# A Helical Minibinder Against Aspartyl-tRNA Amidotransferase Subunit B

The starting design is a 65-residue minibinder that lays its second helix across a largely helical site on aspartyl-tRNA amidotransferase subunit B from Petrotogaceae.

Target sequence, possibly a single domain: MLKEKLMEDLKKFMKEKNQIALNTVKLLRSEIKKAEIDTQKELNDDEIIKIIKKQVKMRNESIKQFKDAGRNDLVVNEEKEIAFLKNYLPEEMSEEEIKNIISSIIKEMNATPKQFGLVMKTAIQKIGNQADGSIISKIVKEILG

Starting binder: MTEREEYEQEIEELKAEHARVQAVFDALDKDGNPGFKPIKKGAKLKLANIQESIDLIQWYLEKNQ

Computed backbone of the complex, before any changes:
């Protein structure tokens, strides 16, 4: 269970005196607690993975802004936190694997560009948490378009 | 101060903050005004986070004793 793994890691990182990792896990657990308080329901692993992916996405957006502003000094900590957060995510598919799956879906459906939404839905269902929706969308558009 | 003494002081500070936030939560809960619901949820989250920090430090001190 991912929530139990995060608690075990709090103890591990406290003992290791790894402050960056400790603070990142504390923040993630706080976001989980907030969601559970708001919904009055315990989150499962899939819901926790969505929170982690949102945290990664937000940090990637910040990195882009920092780089555009010439603030590469601010990028280093964001990259360290992203690398750490990704350790809790399922392994990502390569772009080649994603293209193969999407091409197979399009071929089986005999899809046209009018069916972009249906291809997207099917691709997201097959790929799940192993790729960002933005990457899937880009590849579907490239193949259909 | 030693590392142990620093952590023990931090626990006491966290316990004091926890008590202060708990008192605020209890007062809002007794009032019963539904407009306080977001503030009560924020306090509940803060209490949970403070308690986690206390528990973690206590575990660490017991493990290293």
């Amino acid at each position: 269970m991912l929530k139990e793994k995060l608690m075990e890691d709090l103890k591990k990182f406290m003992k290791e005196k790894n402050q960056i990792a400790l603070n990142t896990v504390k923040l993630l657990r706080s976001e989980i607690k907030k969601a559970e308080i708001d919904t009055q329901k315990e989150l499962n692993d899939d819901e926790i993975i969505k929170i982690i992916k949102k945290q990664v996405k937000m940090r990637n957006e910040s990195i882009k802004q920092f780089k555009d502003a010439g603030r590469n000094d601010l990028v280093v900590n964001e990259e360290k936190e992203i690398a750490f957060l990704k350790n809790y995510l399922p392994e990502e598919m390569s772009e080649e694997e994603i293209k193969n799956i999407i091409s197979s879906i399009i071929k089986e459906m005999n899809a046209t560009p009018k069916q972009f939404g249906l291809v997207m839905k099917t691709a997201i269902q097959k790929i799940g948490n192993q790729a960002d929706g933005s990457i899937i969308s880009k590849i579907v558009k490239e193949i259909l378009g | 101060m030693t590392e142990r003494e620093e952590y023990e002081q931090e626990i006491e500070e966290l316990k004091a903050e926890h008590a202060r936030v708990q008192a605020v939560f209890d007062a809002l809960d007794k009032d019963g005004n539904p407009g306080f619901k977001p503030i009560k949820k924020g306090a509940k989250l803060k209490l949970a986070n403070i308690q986690e920090s206390i528990d973690l430090i206590q575990w660490y001190l017991e493990k290293n004793q």

At one end of that helix, binder Lys41, Lys44 and Leu45 gather around target Ile37. Midway, binder Asn49 and Glu52 meet target Arg29, Ser30 and Lys33. Farther along, binder Leu56, Trp59 and Tyr60 cover target Leu10, Lys11, Met14 and Lys15. The binder's first helix reaches the target through Glu3 and Tyr7.

All structures and effects on binding described here are computed, not measured.

## Step 1: Y7L and S53D

Predicted affinity improves with Y7L and S53D. In the first helix, Leu7 gives up the tyrosine's packing against target Met14. In the second, Asp53 forms a salt bridge with target Lys26, which serine only grazes. The new charge pair is the likelier source of the gain, although neither substitution is tested alone. Both enter the parent sequence, the best design so far, on which the next step is built.

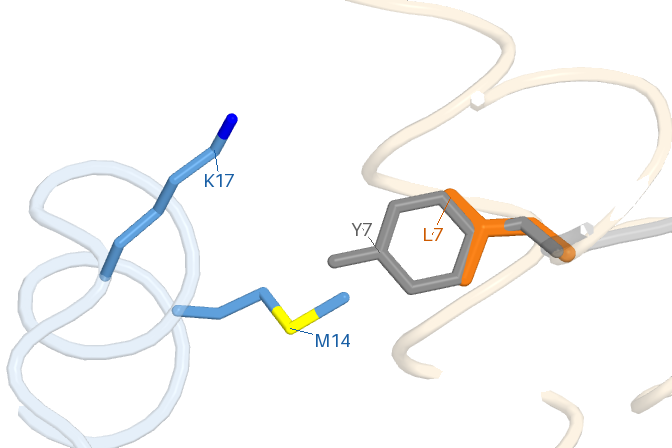
Y7L beside target Met14 and Lys17, with the old side chain gray, the new one orange and target residues blue. Here and below, any dashes link polar atoms that lie close in one sampled model; the text counts only contacts that most of the models share.

## Step 2: N49L and E52M

N49L with E52M yields a binder expected to grip far less firmly than the parent sequence. In the parent, Asn49 hydrogen-bonds to target Ser30 and Lys33, while Glu52 forms salt bridges with target Arg29 and Lys33. Hydrophobic replacements can supply neither interaction, which may explain why the variant cannot be placed reliably. The pair is discarded.

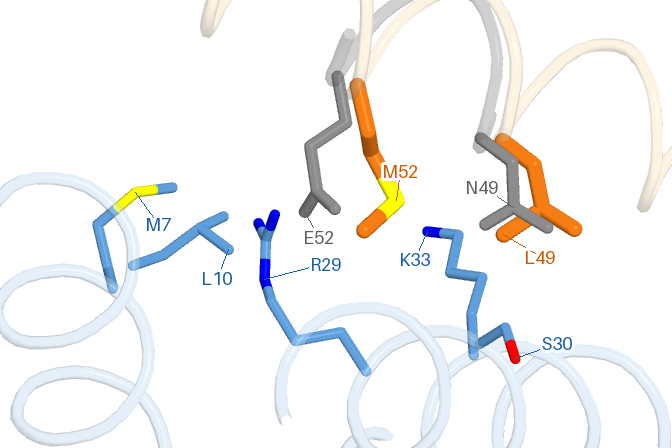
E52M and N49L with target Met7, Leu10, Arg29, Ser30 and Lys33.

## Step 3: E3R and E52V

In models of the complex, the E3R/E52V variant binds far less favorably than the parent sequence and is dropped. Arg3 puts a positive charge near target Lys17, where glutamate offers a salt bridge. Val52 loses the central salt bridges and scarcely reaches target Leu10 and Arg29, and binder Asn49 loses its bond to target Lys33. New packing by binder Leu7 and Ala48 apparently cannot compensate.

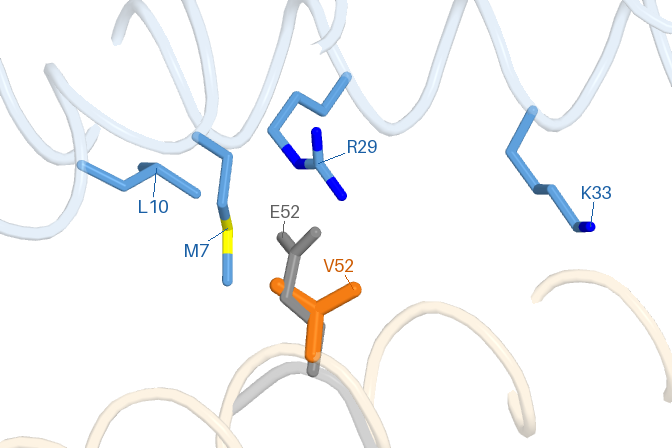
E52V with target Met7, Leu10, Arg29 and Lys33.

## Step 4: L56A and Y60F

The L56A/Y60F variant is predicted to bind far less avidly than the parent sequence. Leu56 normally rests against target Leu10, Lys11 and Met14, and Tyr60 against target Met14 and Lys15. The variant has no dependable placement and is not kept. Since phenylalanine preserves the ring, the lost leucine bulk is the stronger suspect.

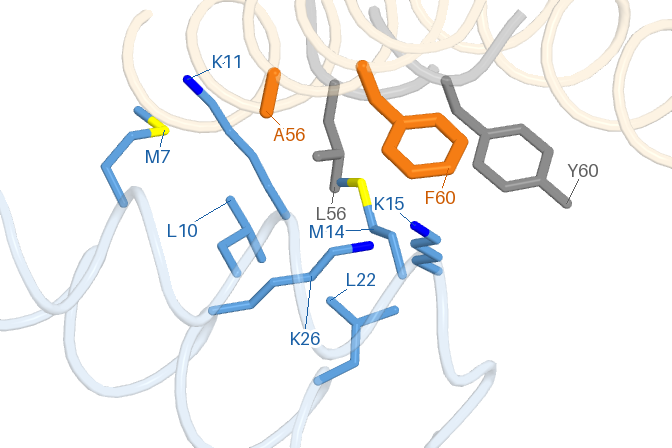
L56A and Y60F with target Met7, Leu10, Lys11, Met14 and Lys15.

## Step 5: A48V

Computed affinity falls with A48V. Ala48, in the second helix, only brushes target Lys33, whereas valine packs against it, and binder Trp59 gains contact with target Lys15. These added contacts do not explain the decline. Alanine stays.

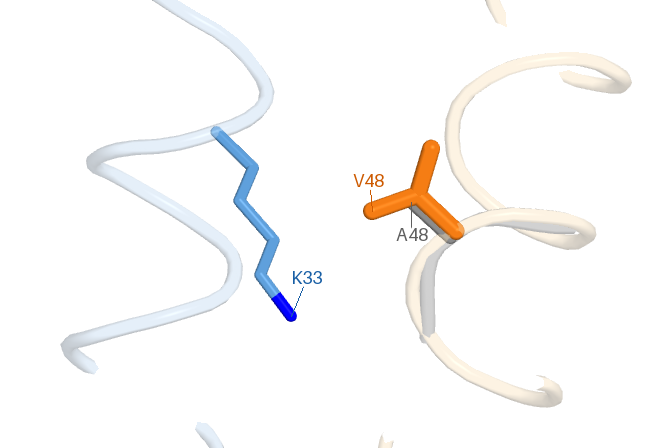
A48V beside target Lys33.

## Step 6: A48L and W59Y

A48L with W59Y gives a weaker predicted grip than the parent sequence. Leu48 reaches target Ile37, and Tyr59 lies against target Lys11 as tryptophan does. Extra bulk at position 48 may again be unwelcome, or the smaller ring may cover the lysine less well. Neither substitution is retained.

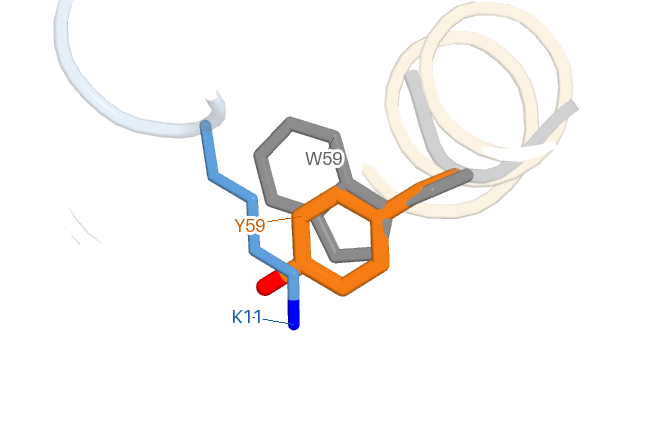
W59Y beside target Lys11.

## Step 7: E52R and L56K

As modelled, the E52R/L56K variant binds far less favorably than the parent sequence. Arginine reverses the charge that pairs with target Arg29 and Lys33, while lysine puts a charge where leucine meets target Leu10 and Met14. No convincing arrangement emerges, plausibly because this basic surface repels added cations. The parent stands.

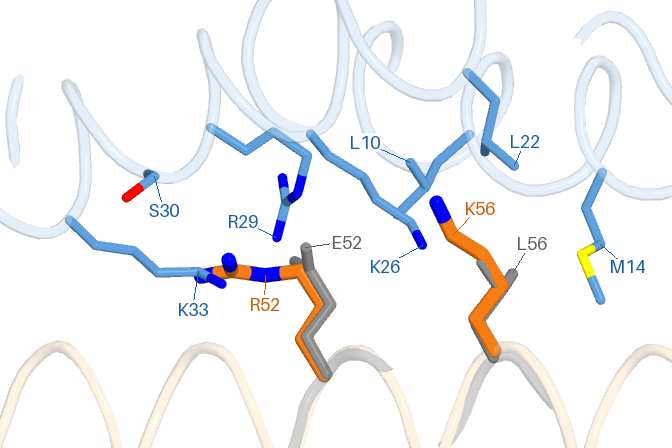
L56K and E52R, overlaid on the earlier design's pose, with target Leu10, Met14, Lys26, Arg29 and Lys33.

## Step 8: L47M

The L47M variant is expected to bind about as well as the parent sequence. Although position 47 lies in the second helix, neither side chain makes lasting contact with the target, consistent with a neutral exchange. Leucine remains.

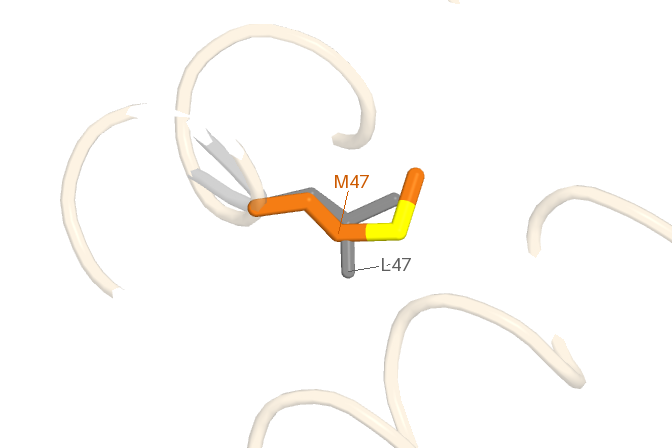
L47M, with no target residue near enough to draw.

## Step 9: K44P and L56N

Predicted affinity drops sharply with K44P and L56N. The parent's Lys44 leans on target Ile37, and its Leu56 covers the patch around target Met14. Proline may distort the helix, and asparagine is short and polar for that patch. Either could leave the variant without a reliable placement, and both are discarded.

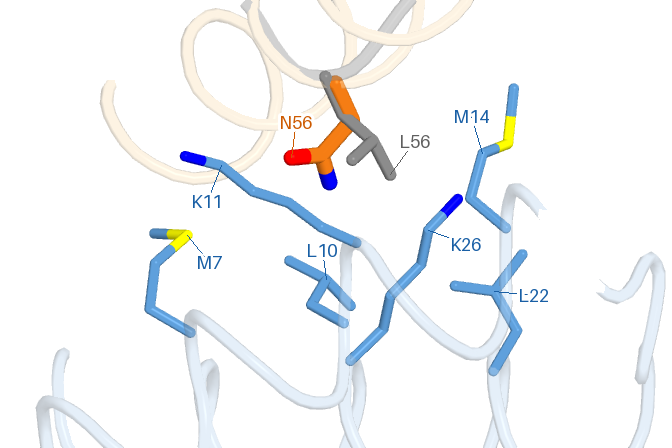
L56N, overlaid on the earlier design's pose, with target Met7, Leu10, Lys11 and Met14.

## Step 10: E52H

E52H yields a binder computed to hold the target far less firmly than the parent sequence. Glutamate packs against target Leu10 and Arg29 while pairing with Arg29 and Lys33. Histidine lacks the negative charge, and the bound arrangement becomes uncertain. This lone substitution isolates the importance of Glu52, which stays.

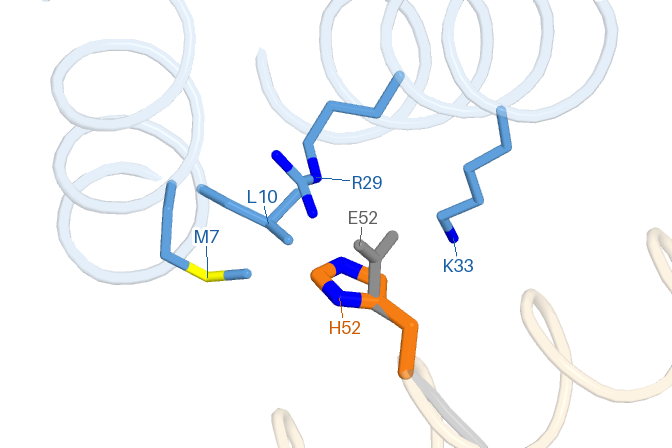
E52H, overlaid on the earlier design's pose, with target Met7, Leu10, Arg29 and Lys33.

## Step 11: E13D and K63E

In the modelled complex, the E13D/K63E variant binds more favorably than the parent sequence. Position 13, in the first helix, has no stable target contact before or after. Near the end of the second helix, Glu63 replaces an unengaged lysine and forms a salt bridge with target Lys15, which binder Trp59 now also touches. The charge reversal is the probable cause, though it is not isolated. Both substitutions carry forward.

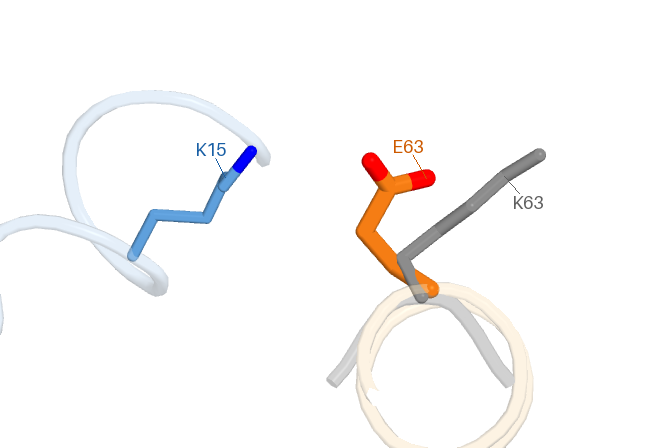
K63E beside target Lys15.

## Step 12: E63L

The E63L variant is predicted to bind about as avidly as the parent sequence. Leucine trades the salt bridge with target Lys15 for packing against the same residue. Contact with lysine's hydrocarbon stem may serve equally well, or the preceding gain may owe more to removing a positive charge. Glu63 is retained.

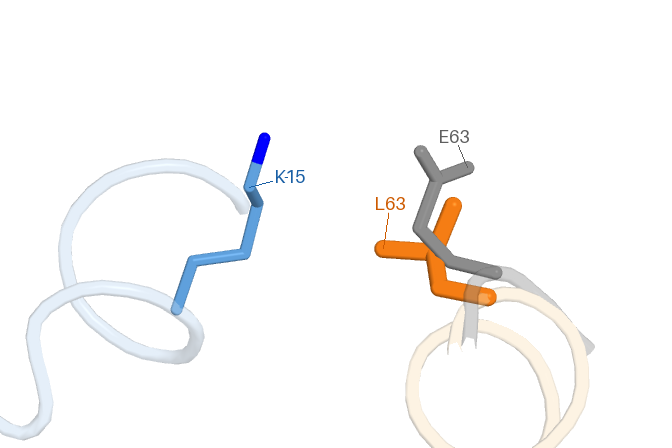
E63L beside target Lys15.

## Step 13: D31A

Computed affinity rises with D31A. Neither residue at this first-helix position steadily touches the target, so contacts offer no explanation. Alanine's greater preference for helices might stabilize the binder, but that is conjecture. Ala31 joins the parent sequence.

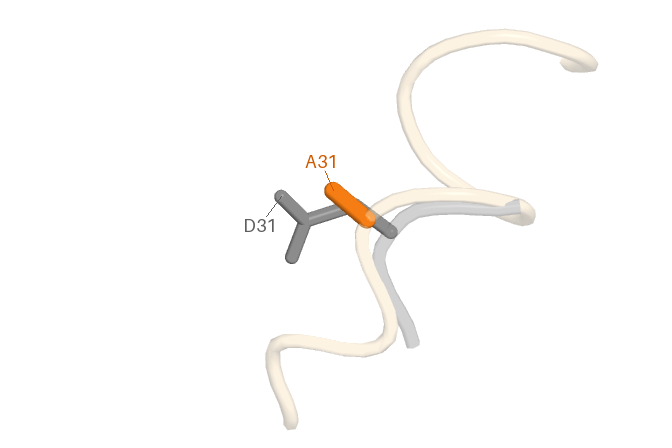
D31A, with no target residue near enough to draw.

## Step 14: L45G and E52S

L45G with E52S gives a far looser predicted grip than the parent sequence. Glycine removes the side chain that spans target Lys33, Lys34 and Ile37, and serine lacks the reach and charge of Glu52. The variant cannot be positioned with confidence and is dropped. Each substitution's share of the loss is unknown.

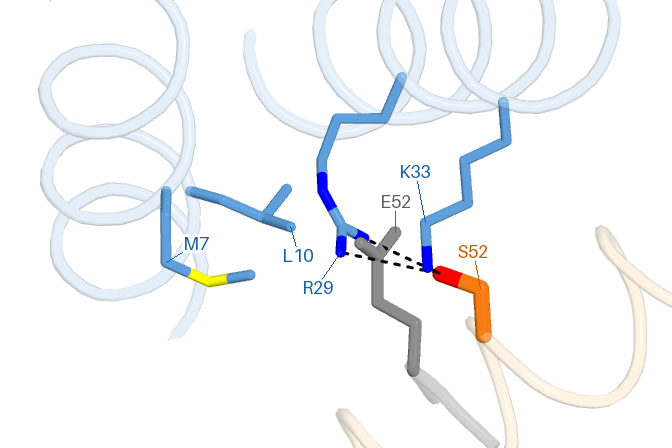
E52S with target Met7, Leu10, Arg29 and Lys33.

## Step 15: N49Y

In the computed complex, the N49Y variant binds far less favorably than the parent sequence. The compact amide of Asn49 hydrogen-bonds to target Ser30 and Lys33, whereas the tyrosine variant finds no clear binding arrangement. Its ring is probably too large to reproduce that geometry. Asparagine stays.

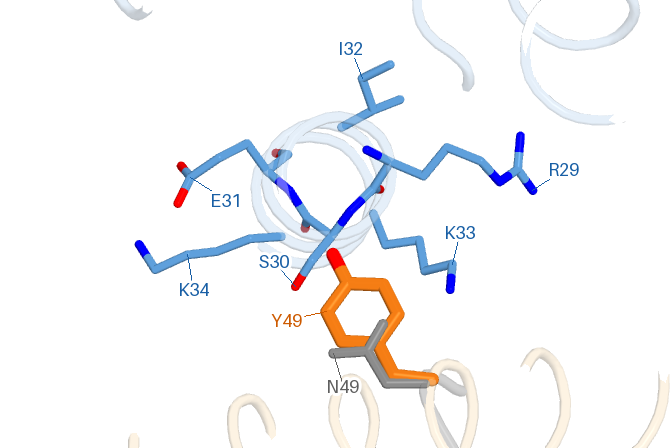
N49Y, overlaid on the earlier design's pose, with target Arg29, Ser30, Lys33 and Lys34.

## Step 16: N49R and D53E

The N49R/D53E variant is expected to bind far less avidly than the parent sequence. Glu53 preserves the salt bridge to target Lys26, and Arg49 still bonds to target Ser30. Target Lys33, however, loses both its hydrogen bond from position 49 and its salt bridge with binder Glu52. The long, positive arginine may disrupt this network. Neither substitution is kept.

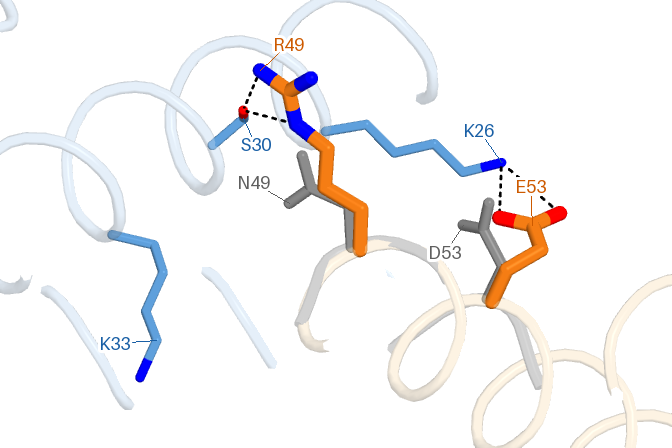
N49R and D53E with target Lys26, Ser30 and Lys33.

## Step 17: N49H and E52D

Predicted affinity is severely compromised by N49H and E52D. His49 bonds to and rests on target Ser30 but loses the bond to Lys33. Asp52 keeps the salt bridges yet gives up packing against target Leu10 and Arg29. Preserving charge thus appears insufficient when the fit changes, and the parent stands.

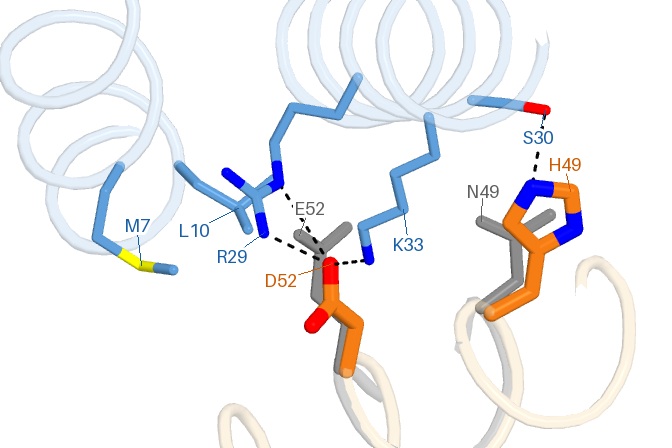
E52D and N49H with target Met7, Leu10, Arg29, Ser30 and Lys33.

## Step 18: E52Q and L56E

E52Q with L56E yields a binder modelled to grip far less firmly than the parent sequence. Glutamine neutralizes the partner of target Arg29 and Lys33, while glutamate replaces the leucine facing target Leu10 and Met14. No trustworthy placement results, suggesting that the negative charge cannot simply move one helical turn. The pair is discarded.

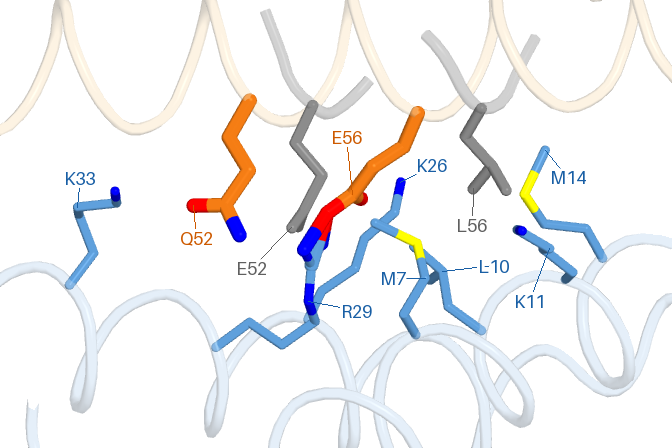
L56E and E52Q with target Leu10, Lys11, Met14, Arg29 and Lys33.

## Step 19: K41P and L45A

In models of the complex, the K41P/L45A variant binds far less favorably than the parent sequence and is dropped. Pro41 keeps contact with target Ile37 and adds Asp38, and binder Asn49 gains packing against target Ser30. Ala45, however, retains only target Lys34, losing Lys33 and Ile37. Reduced hydrophobic coverage, helix strain from proline, or both may be responsible.

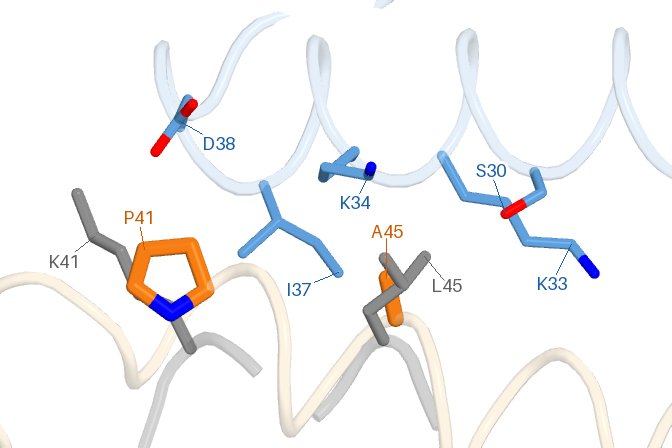
L45A and K41P with target Ser30, Lys33, Lys34, Ile37 and Asp38.

## The final design and the target's preferences

The best design overall carries Y7L, E13D, D31A, S53D and K63E. Its predicted binding is far better than that of the starting design, and its interface is modelled with confidence.

Final binder: MTEREELEQEIEDLKAEHARVQAVFDALDKAGNPGFKPIKKGAKLKLANIQEDIDLIQWYLEENQ

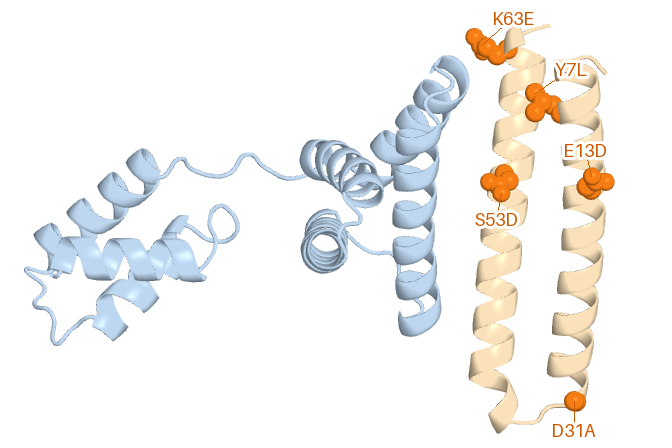
The whole final complex, with the target pale blue, the binder pale orange and side chains that differ from the start as orange spheres.

The predictions favor a helix with a closely fitted polar center. Binder Glu52 offers both charge and reach toward target Arg29 and Lys33, and Asn49 provides a compact hydrogen-bonding partner for target Ser30 and Lys33. Every variant that alters either fares far worse.

On both sides of this center, they favor hydrophobic packing: binder Leu45 against target Ile37 and the neighboring lysines, and Leu56 against target Leu10 and Met14, although the evidence for both comes from paired substitutions. Binder Lys41 and Lys44 extend the packing at one end, and the aromatic Trp59 and Tyr60 at the other. At the edges, the favored design sets Asp53 against target Lys26 and Glu63 against target Lys15, with leucine serving about equally at position 63.

The models argue against enlarging binder Ala48 and, on the evidence of paired substitutions, against new positive charges facing this basic site, small or polar replacements for the interface leucines, and proline or glycine in the binding helix.